A tyrosine surrounded by arginines marks the site examined here, a largely helical face of the DUF465 domain-containing protein from Skermanella aerolata. The binder was a 92-residue helical minibinder. Nothing was measured at the bench: every structure and outcome described came from computational prediction.

Target sequence: MTTRSLSADQIGARLRILRDLHRRYDYAADSESGRLYPDGTRLKRLKLSRLAVKDEIAALEGRMMSNAKARTNAVMAAE

Starting binder: SEEEKEEVLEALERRLDAFYRAIARLAGRGDEEAEELADRALRLIRMYNRFMEELEAAEDEEELDRAIARVFGMSEEDREFLREVAEALQAQ

The predicted pose of the binder on its target:
């Protein structure tokens, strides 16, 4: 179905960026929740953003797995 | 047309690269403004991924035309956002 797939290198670069972003949101959320007077609005936003990053990582990993499976099937069919 | 679909998908991938580059630079700052801008870029990435799925799933010219129109209707906001990010990165 995905005929305009990115290369494995391009997906990897995007995943590295997203994983770094996830770590930063995770750190920021932990820091905010540990403050004497946490900002509830910011903390809620950070947790939602962390979840959004996690979802996007899963989507890209799924695309990478689907691309790998398609390449394997094409190789097997050529035998 | 499949040629028009491919051209639009390729342009969207280039725009996504710009958003990813923006996130990488913003994440390096670590302040709250950069945090909010990175979150906005992430939401735009997710929206564009959904539009790309719509484009690939379009089965007739009406569906394709609607999907293309939605994408082009957003391009001015994206350009403004990237300018905002560039300004924020220079204002350190």
């Amino acid at each position: 179905m995905t005929t305009r797939s990115l290369s494995a290198d391009q997906i990897g670069a995007r995943l590295r960026i997203l994983r770094d972003l996830h770590r930063r949101y995770d750190y920021a959320a932990d820091s905010e929740s540990g403050r004497l007077y946490p900002d509830g609005t910011r903390l809620k936003r950070l947790k939602l953003s962390r979840l959004a990053v996690k979802d996007e990582i899963a989507a890209l990993e799924g695309r990478m797995m689907s691309n790998a499976k398609a390449r394997t099937n094409a190789v097997m069919a050529a035998e | 047309s499949e040629e028009e679909k491919e051209e639009v998908l390729e342009a969207l991938e280039r725009r996504l690269d710009a958003f990813y580059r923006a996130i990488a630079r913003l994440a390096g700052r670590g302040d709250e403004e950069a945090e909010e801008l990175a979150d906005r870029a992430l939401r735009l990435i997710r929206m564009y991924n959904r539009f790309m799925e719509e484009l690939e799933a379009a089965e007739d010219e009406e569906e394709l035309d609607r999907a293309i129109a939605r994408v082009f209707g957003m391009s001015e906001e994206d350009r403004e956002f990237l300018r905002e990010v560039a300004e924020a990165l220079q204002a350190q």

In the starting model, the binder's first helix laid Y20, I23 and A24 against a patch formed by target I17, L18 and L21, while its E6, E13 and D17 paired with target arginines. On the second helix, binder E32, E35 and E36 met target R42 and R45, D39 hydrogen-bonded with target Y25 and S49, and L42 rested on target A52 and V53. Each variant was compared with its parent, the best design up to that point, and all changes were made in the binder.

The variant with L9P, A38G, N49D and E56L scored far below the parent. It had no reliable docked position. Proline and glycine both tend to destabilize helices, and N49D put an acid where the binder had hydrogen-bonded to target E56. Any of these could have contributed.

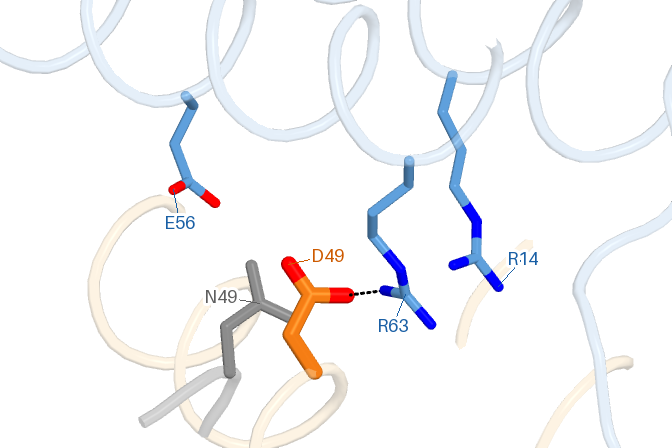
N49D with target R14, E56 and R63; in the close-ups the old side chain is gray, the new one orange and the target's residues blue. In every panel, a dashed line is a polar contact in that particular model; some don't hold up in repeat predictions, and the text doesn't count them.

Together, A24G, E36R, I45L and R46E were strongly disfavored by the calculation. The charge reversals removed salt bridges from binder 36 to target R45 and from binder 46 to target D55, and the glycine hardly reached target I17. Binder L45 gained contact with target E56 and D39 paired with target R45, apparently without making up the loss.

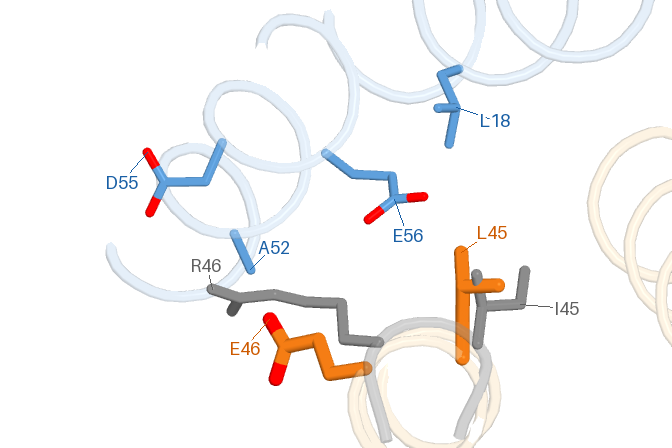
R46E and I45L with target L18, A52, D55 and E56.

Combining E6R, E13L, D17N and E35R made predicted binding much weaker. The model could not place this binder with confidence. All the replaced acids had paired with target arginines, among them R4, R14 and R42, so lost attraction and added positive charge plausibly acted together.

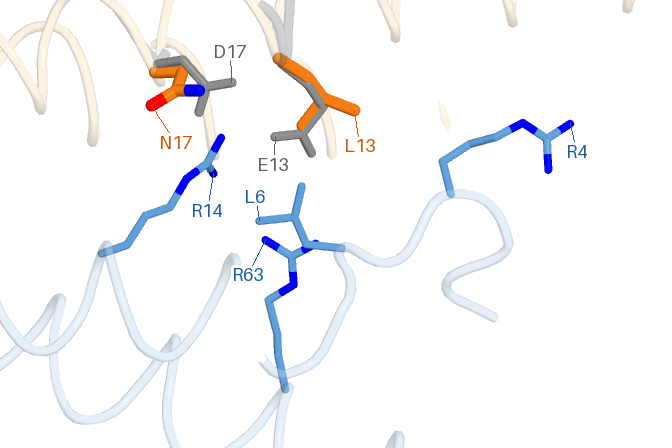
E13L and D17N, laid onto the parent's pose, with target R4, L6, R14 and R63.

E53D ranked level with the parent and was not kept. Neither acid made lasting contact with the target from this second-helix position, although binder E35 picked up a backbone hydrogen bond with target Y25.

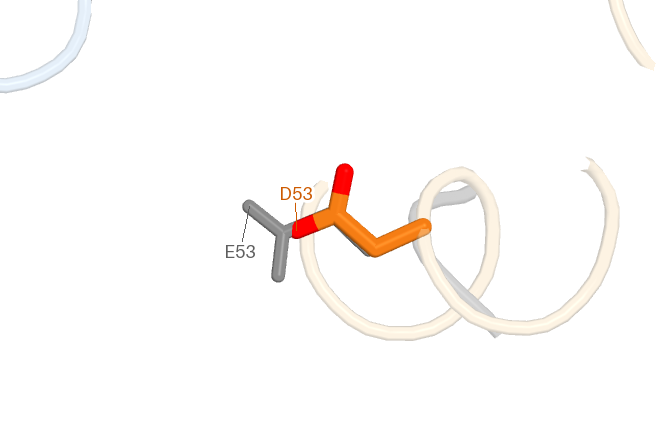
E53D, with no target residue near enough to draw.

A variant carrying L9F, Y20H, A27Q and E36A ranked worse. The smaller, more polar histidine still touched target R14 and L18 but lost I17. Binder 9 left target R4, and the alanine at 36 could not pair with target R45. Binder Q27 added a hydrogen bond to the backbone of target I17 and contact with D20 and L21, so extra contacts at one position did not ensure a better design.

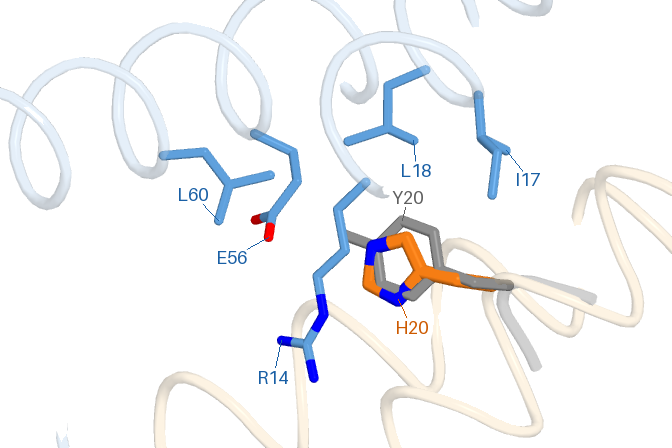
Y20H with target R14, I17, L18, E56 and L60.

D17L, Y20D, E35M and E36W were predicted to be very harmful as a set. No dependable complex emerged. Acids facing target R14, R42 and R45 became nonpolar, while the ring covering target I17 and L18 became a small charged group, leaving no way to assign the damage to one change.

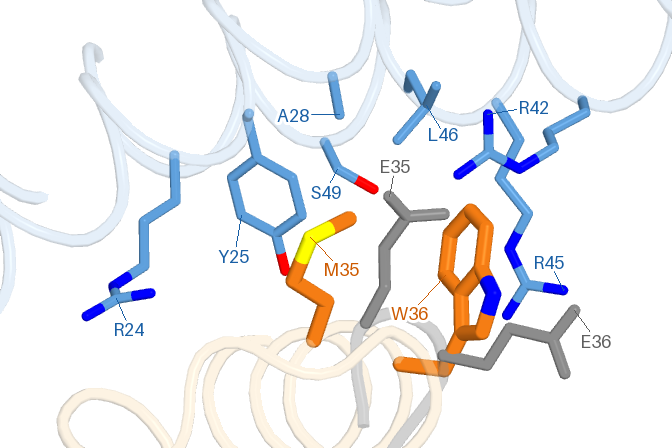
E35M and E36W with target R24, Y25, A28, R42, R45, L46 and S49.

With E35L, predicted binding was stronger, and this variant became the parent. The glutamate had formed salt bridges with target R42 and R45 and touched L46. The leucine instead lay against target Y25, with a backbone hydrogen bond to it. Binder A27 and A38 also settled onto target L21, and binder L42 reached target E56, though binder R46 drew back from target A52. Nonpolar packing around the tyrosine seems to have been worth more than the salt bridges, perhaps because binder E32 and E36 still paired with those arginines.

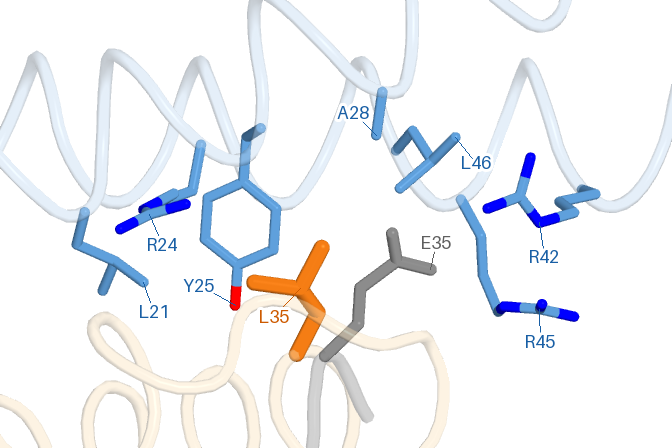
E35L with target L21, R24, Y25, A28, R42, R45 and L46.

L44H was predicted to be harmless but offered no gain, so the parent stood. Neither side chain engaged the target from this spot on the second helix.

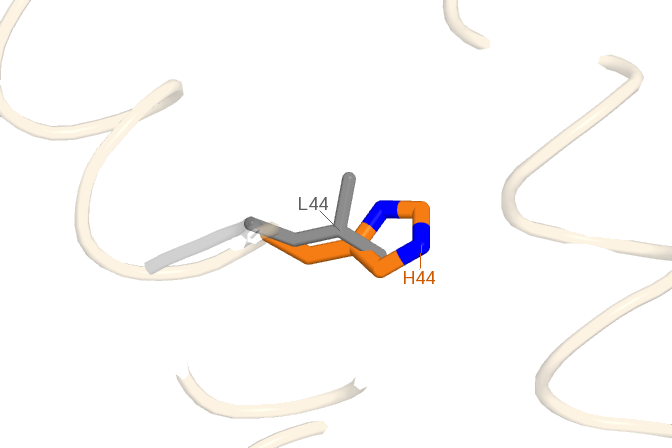
L44H, with no target residue within drawing range.

The combination of E13F, A24P, E32N and I45F ranked far worse. Its docking was too uncertain to read contacts from. It removed the acids that had paired with target R14 and R63 and with R42 and R45, and put a proline in the first helix opposite target I17. Both lost charge pairing and a distorted helix were possible causes.

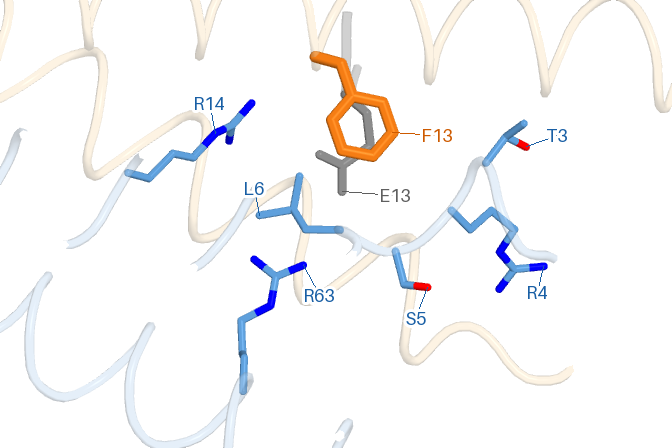
E13F with target T3, R4, S5, L6, R14 and R63.

E6Q scored about the same as the parent and was set aside. The salt bridge to target R4 disappeared, and the glutamine only grazed target M1 and T2. That pairing with the target's N-terminal loop therefore appeared dispensable.

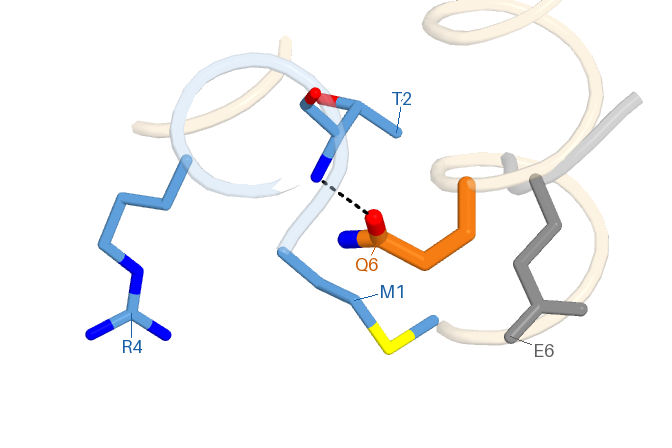
E6Q with target M1, T2 and R4.

The calculation heavily disfavored A27D, D39E, L42I and R46F in combination. Binder D27 paired with target R24, but it lost the alanine's contact with target L21 and brought negative charge close to target D20. The longer acid at binder 39 traded a hydrogen bond with target S49 for a salt bridge with R45. Binder I42 touched target L21 in place of E56, and F46 found no stable partner. The new salt bridges may have cost more in fit than they returned.

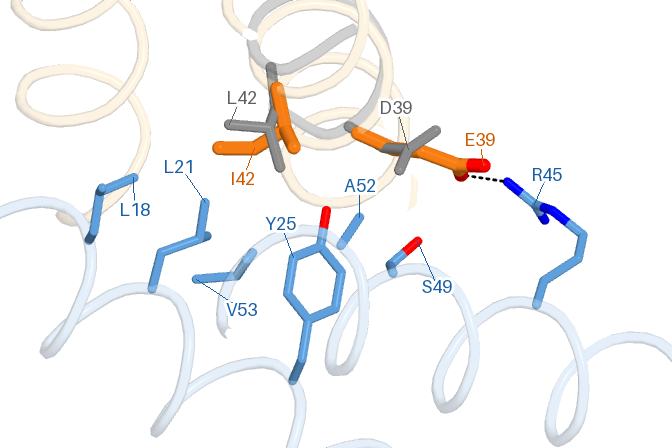
L42I and D39E with target L18, L21, Y25, R45, S49, A52 and V53.

F19L, D31T, M52G and A88F together scored above the parent, and all were carried forward. None of these positions held a steady contact with the target before or after. Elsewhere, binder L35 gained contact with target R24, and binder E32 lost its salt bridge to target R45. The contacts did not explain the gain; an indirect effect on how the helices sat was possible, but no single change could be credited.

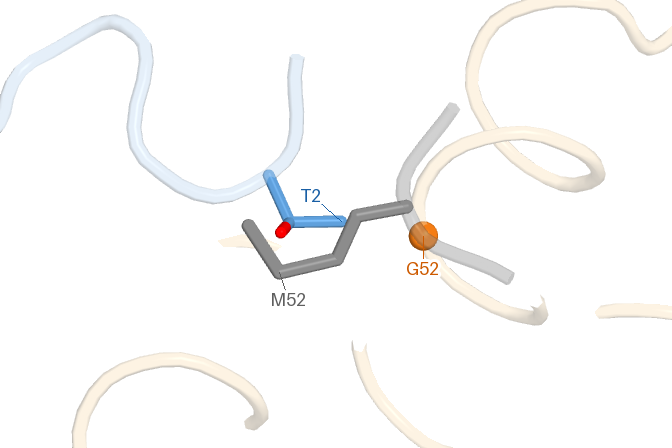
M52G with target T2.

Predicted binding was far weaker with L12Q, G28K, L42W and N49G. Binder G49 lost the hydrogen bond to target E56, while K28 gained a backbone hydrogen bond with target R24 and Q12 stayed off the interface. The tryptophan touched the same target residues as the leucine had: A52, V53 and E56. Its bulk, or the new glycine within a helix, may have strained the fit.

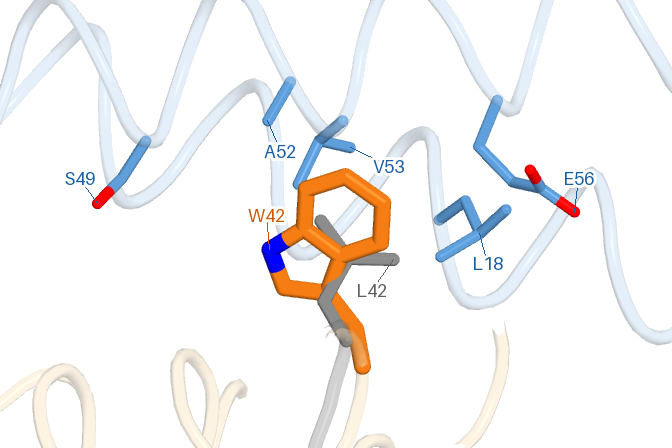
L42W with target L18, S49, A52, V53 and E56.

G30F was disfavored by the calculation. The glycine, in the loop between the first two helices, had stayed clear of the target, whereas the phenylalanine lay against target R24 and Y27. Meanwhile, binder A38 lost its packing on target L21, and binder E32 its packing on target R42. The ring may have displaced better contacts, or the turn may have needed glycine's flexibility.

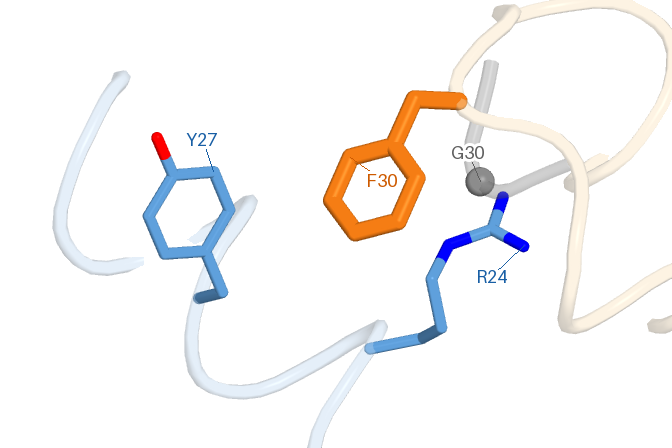
G30F with target R24 and Y27.

The variant with E36D, A38Y, R46T and E56M scored below the parent. Binder D36 kept the salt bridge to target R45, T46 made no lasting contact, and M56 gave up a salt bridge to target R4. Binder Y38 spread across target L21, R24 and Y25, while binder A27 came off L21 and L35 came off R24. This suggested crowding, though the tyrosine was not tested alone.

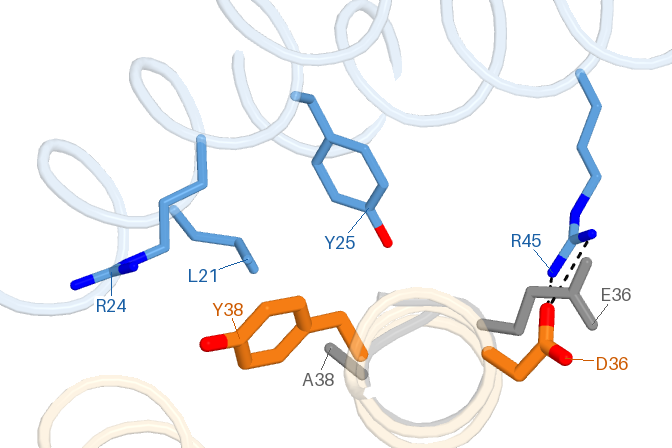
A38Y and E36D with target L21, R24, Y25 and R45.

D17N left predicted binding essentially unchanged and was not adopted. A hydrogen bond to target R14 replaced the salt bridge. A neutral polar group seemed sufficient here, which made this change an unlikely sole cause of the earlier loss in which it took part.

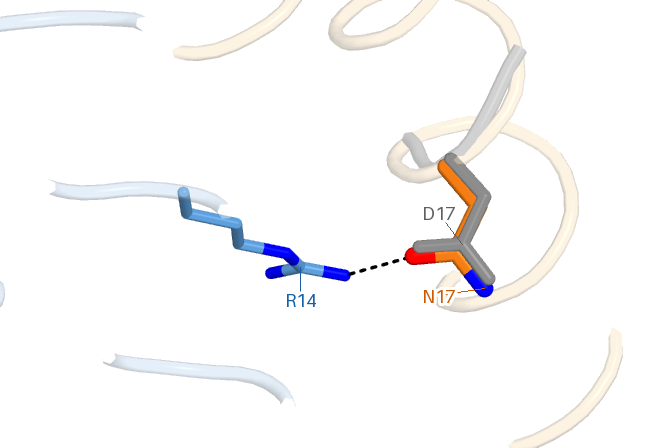
D17N with target R14.

Y20I, A24M, N49S and E56R jointly ranked much worse. The binder shifted on the target, although its I20 and S49 kept their predecessors' partners. Binder M24 reached beyond target I17 to D20, L21 and R24, as binder I23 lost I17 and A27 lost L21. Binder R56 gave up the pairing with target R4 and sat near target R63. Wedging by the methionine and repulsion between arginines were both plausible.

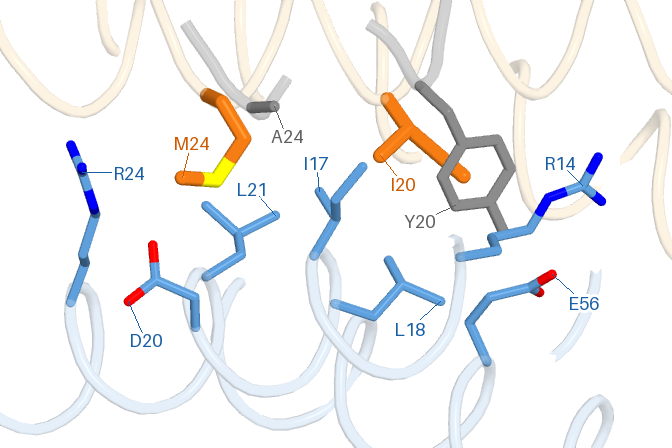
Y20I and A24M with target R14, I17, L18, D20, L21, R24 and E56.

E53D, tried on the newer parent, again made no real difference to the ranking and was left out. Both acids remained without a steady target partner.

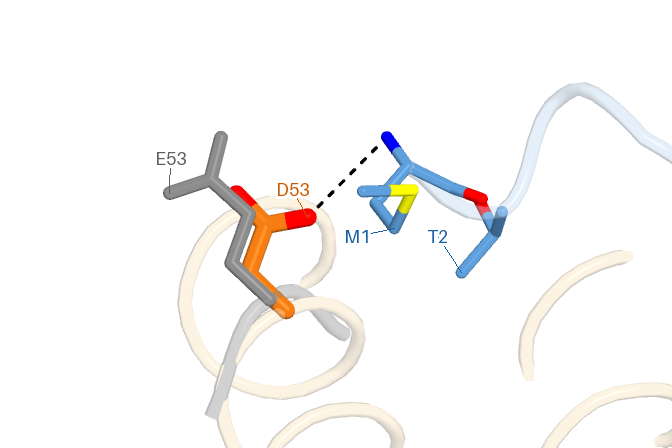
E53D with target M1 and T2.

L16I scored on a par with the parent, which was retained. The leucine had only brushed target T3 and R14, and the isoleucine only R14, so there was probably little to gain or lose at this edge of the first helix.

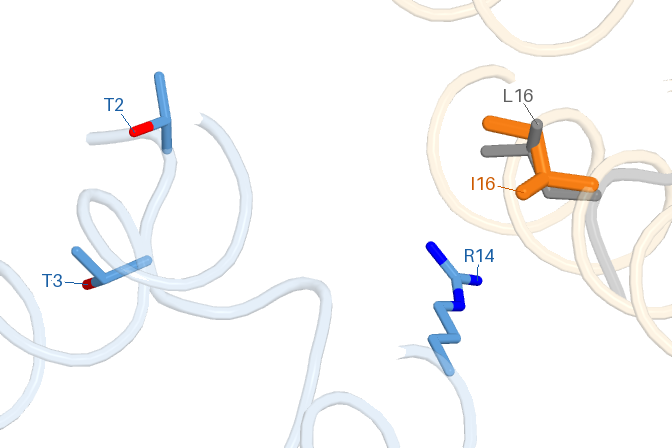
L16I with target T2, T3 and R14.

The best design overall carried E35L along with F19L, D31T, M52G and A88F. It ranked far better than the start, and its interface was predicted with confidence.

Final binder: SEEEKEEVLEALERRLDALYRAIARLAGRGTEEALELADRALRLIRMYNRFGEELEAAEDEEELDRAIARVFGMSEEDREFLREVAEFLQAQ

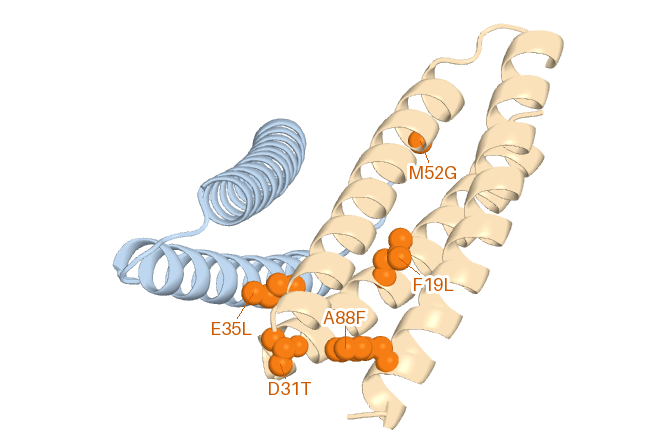
The final complex, with the target pale blue, the binder pale orange and side chains that differ from the start as orange spheres.

The predictions favored a binder with a close-fitting nonpolar center and polar residues around it. Binder Y20 and I23 covered the patch of target I17, L18 and L21, alanines at binder 24, 27 and 38 allowed a close approach, and binder L42 sat on target A52 and V53. The clearest preference was at binder 35, where leucine against target Y25 outranked a salt-bridging glutamate.

Around that center, the favored design kept binder E13 opposite target R14, E32 opposite R42, E36 opposite R45 and E56 opposite R4. Binder D39 hydrogen-bonded with target Y25 and S49, and binder N49 with target E56. Apart from position 35, these assignments rested on modelled contacts and grouped changes, so their individual weights remained uncertain. Binder 6 and 17 each accepted a neutral amide, and 16, 44 and 53 tolerated the substitutions tried.

The calculations argued against phenylalanine in place of binder G30. Less directly, they also argued against enlarging the interface alanines, putting proline in the helices, removing several acids at once, or presenting arginines to this already arginine-rich surface.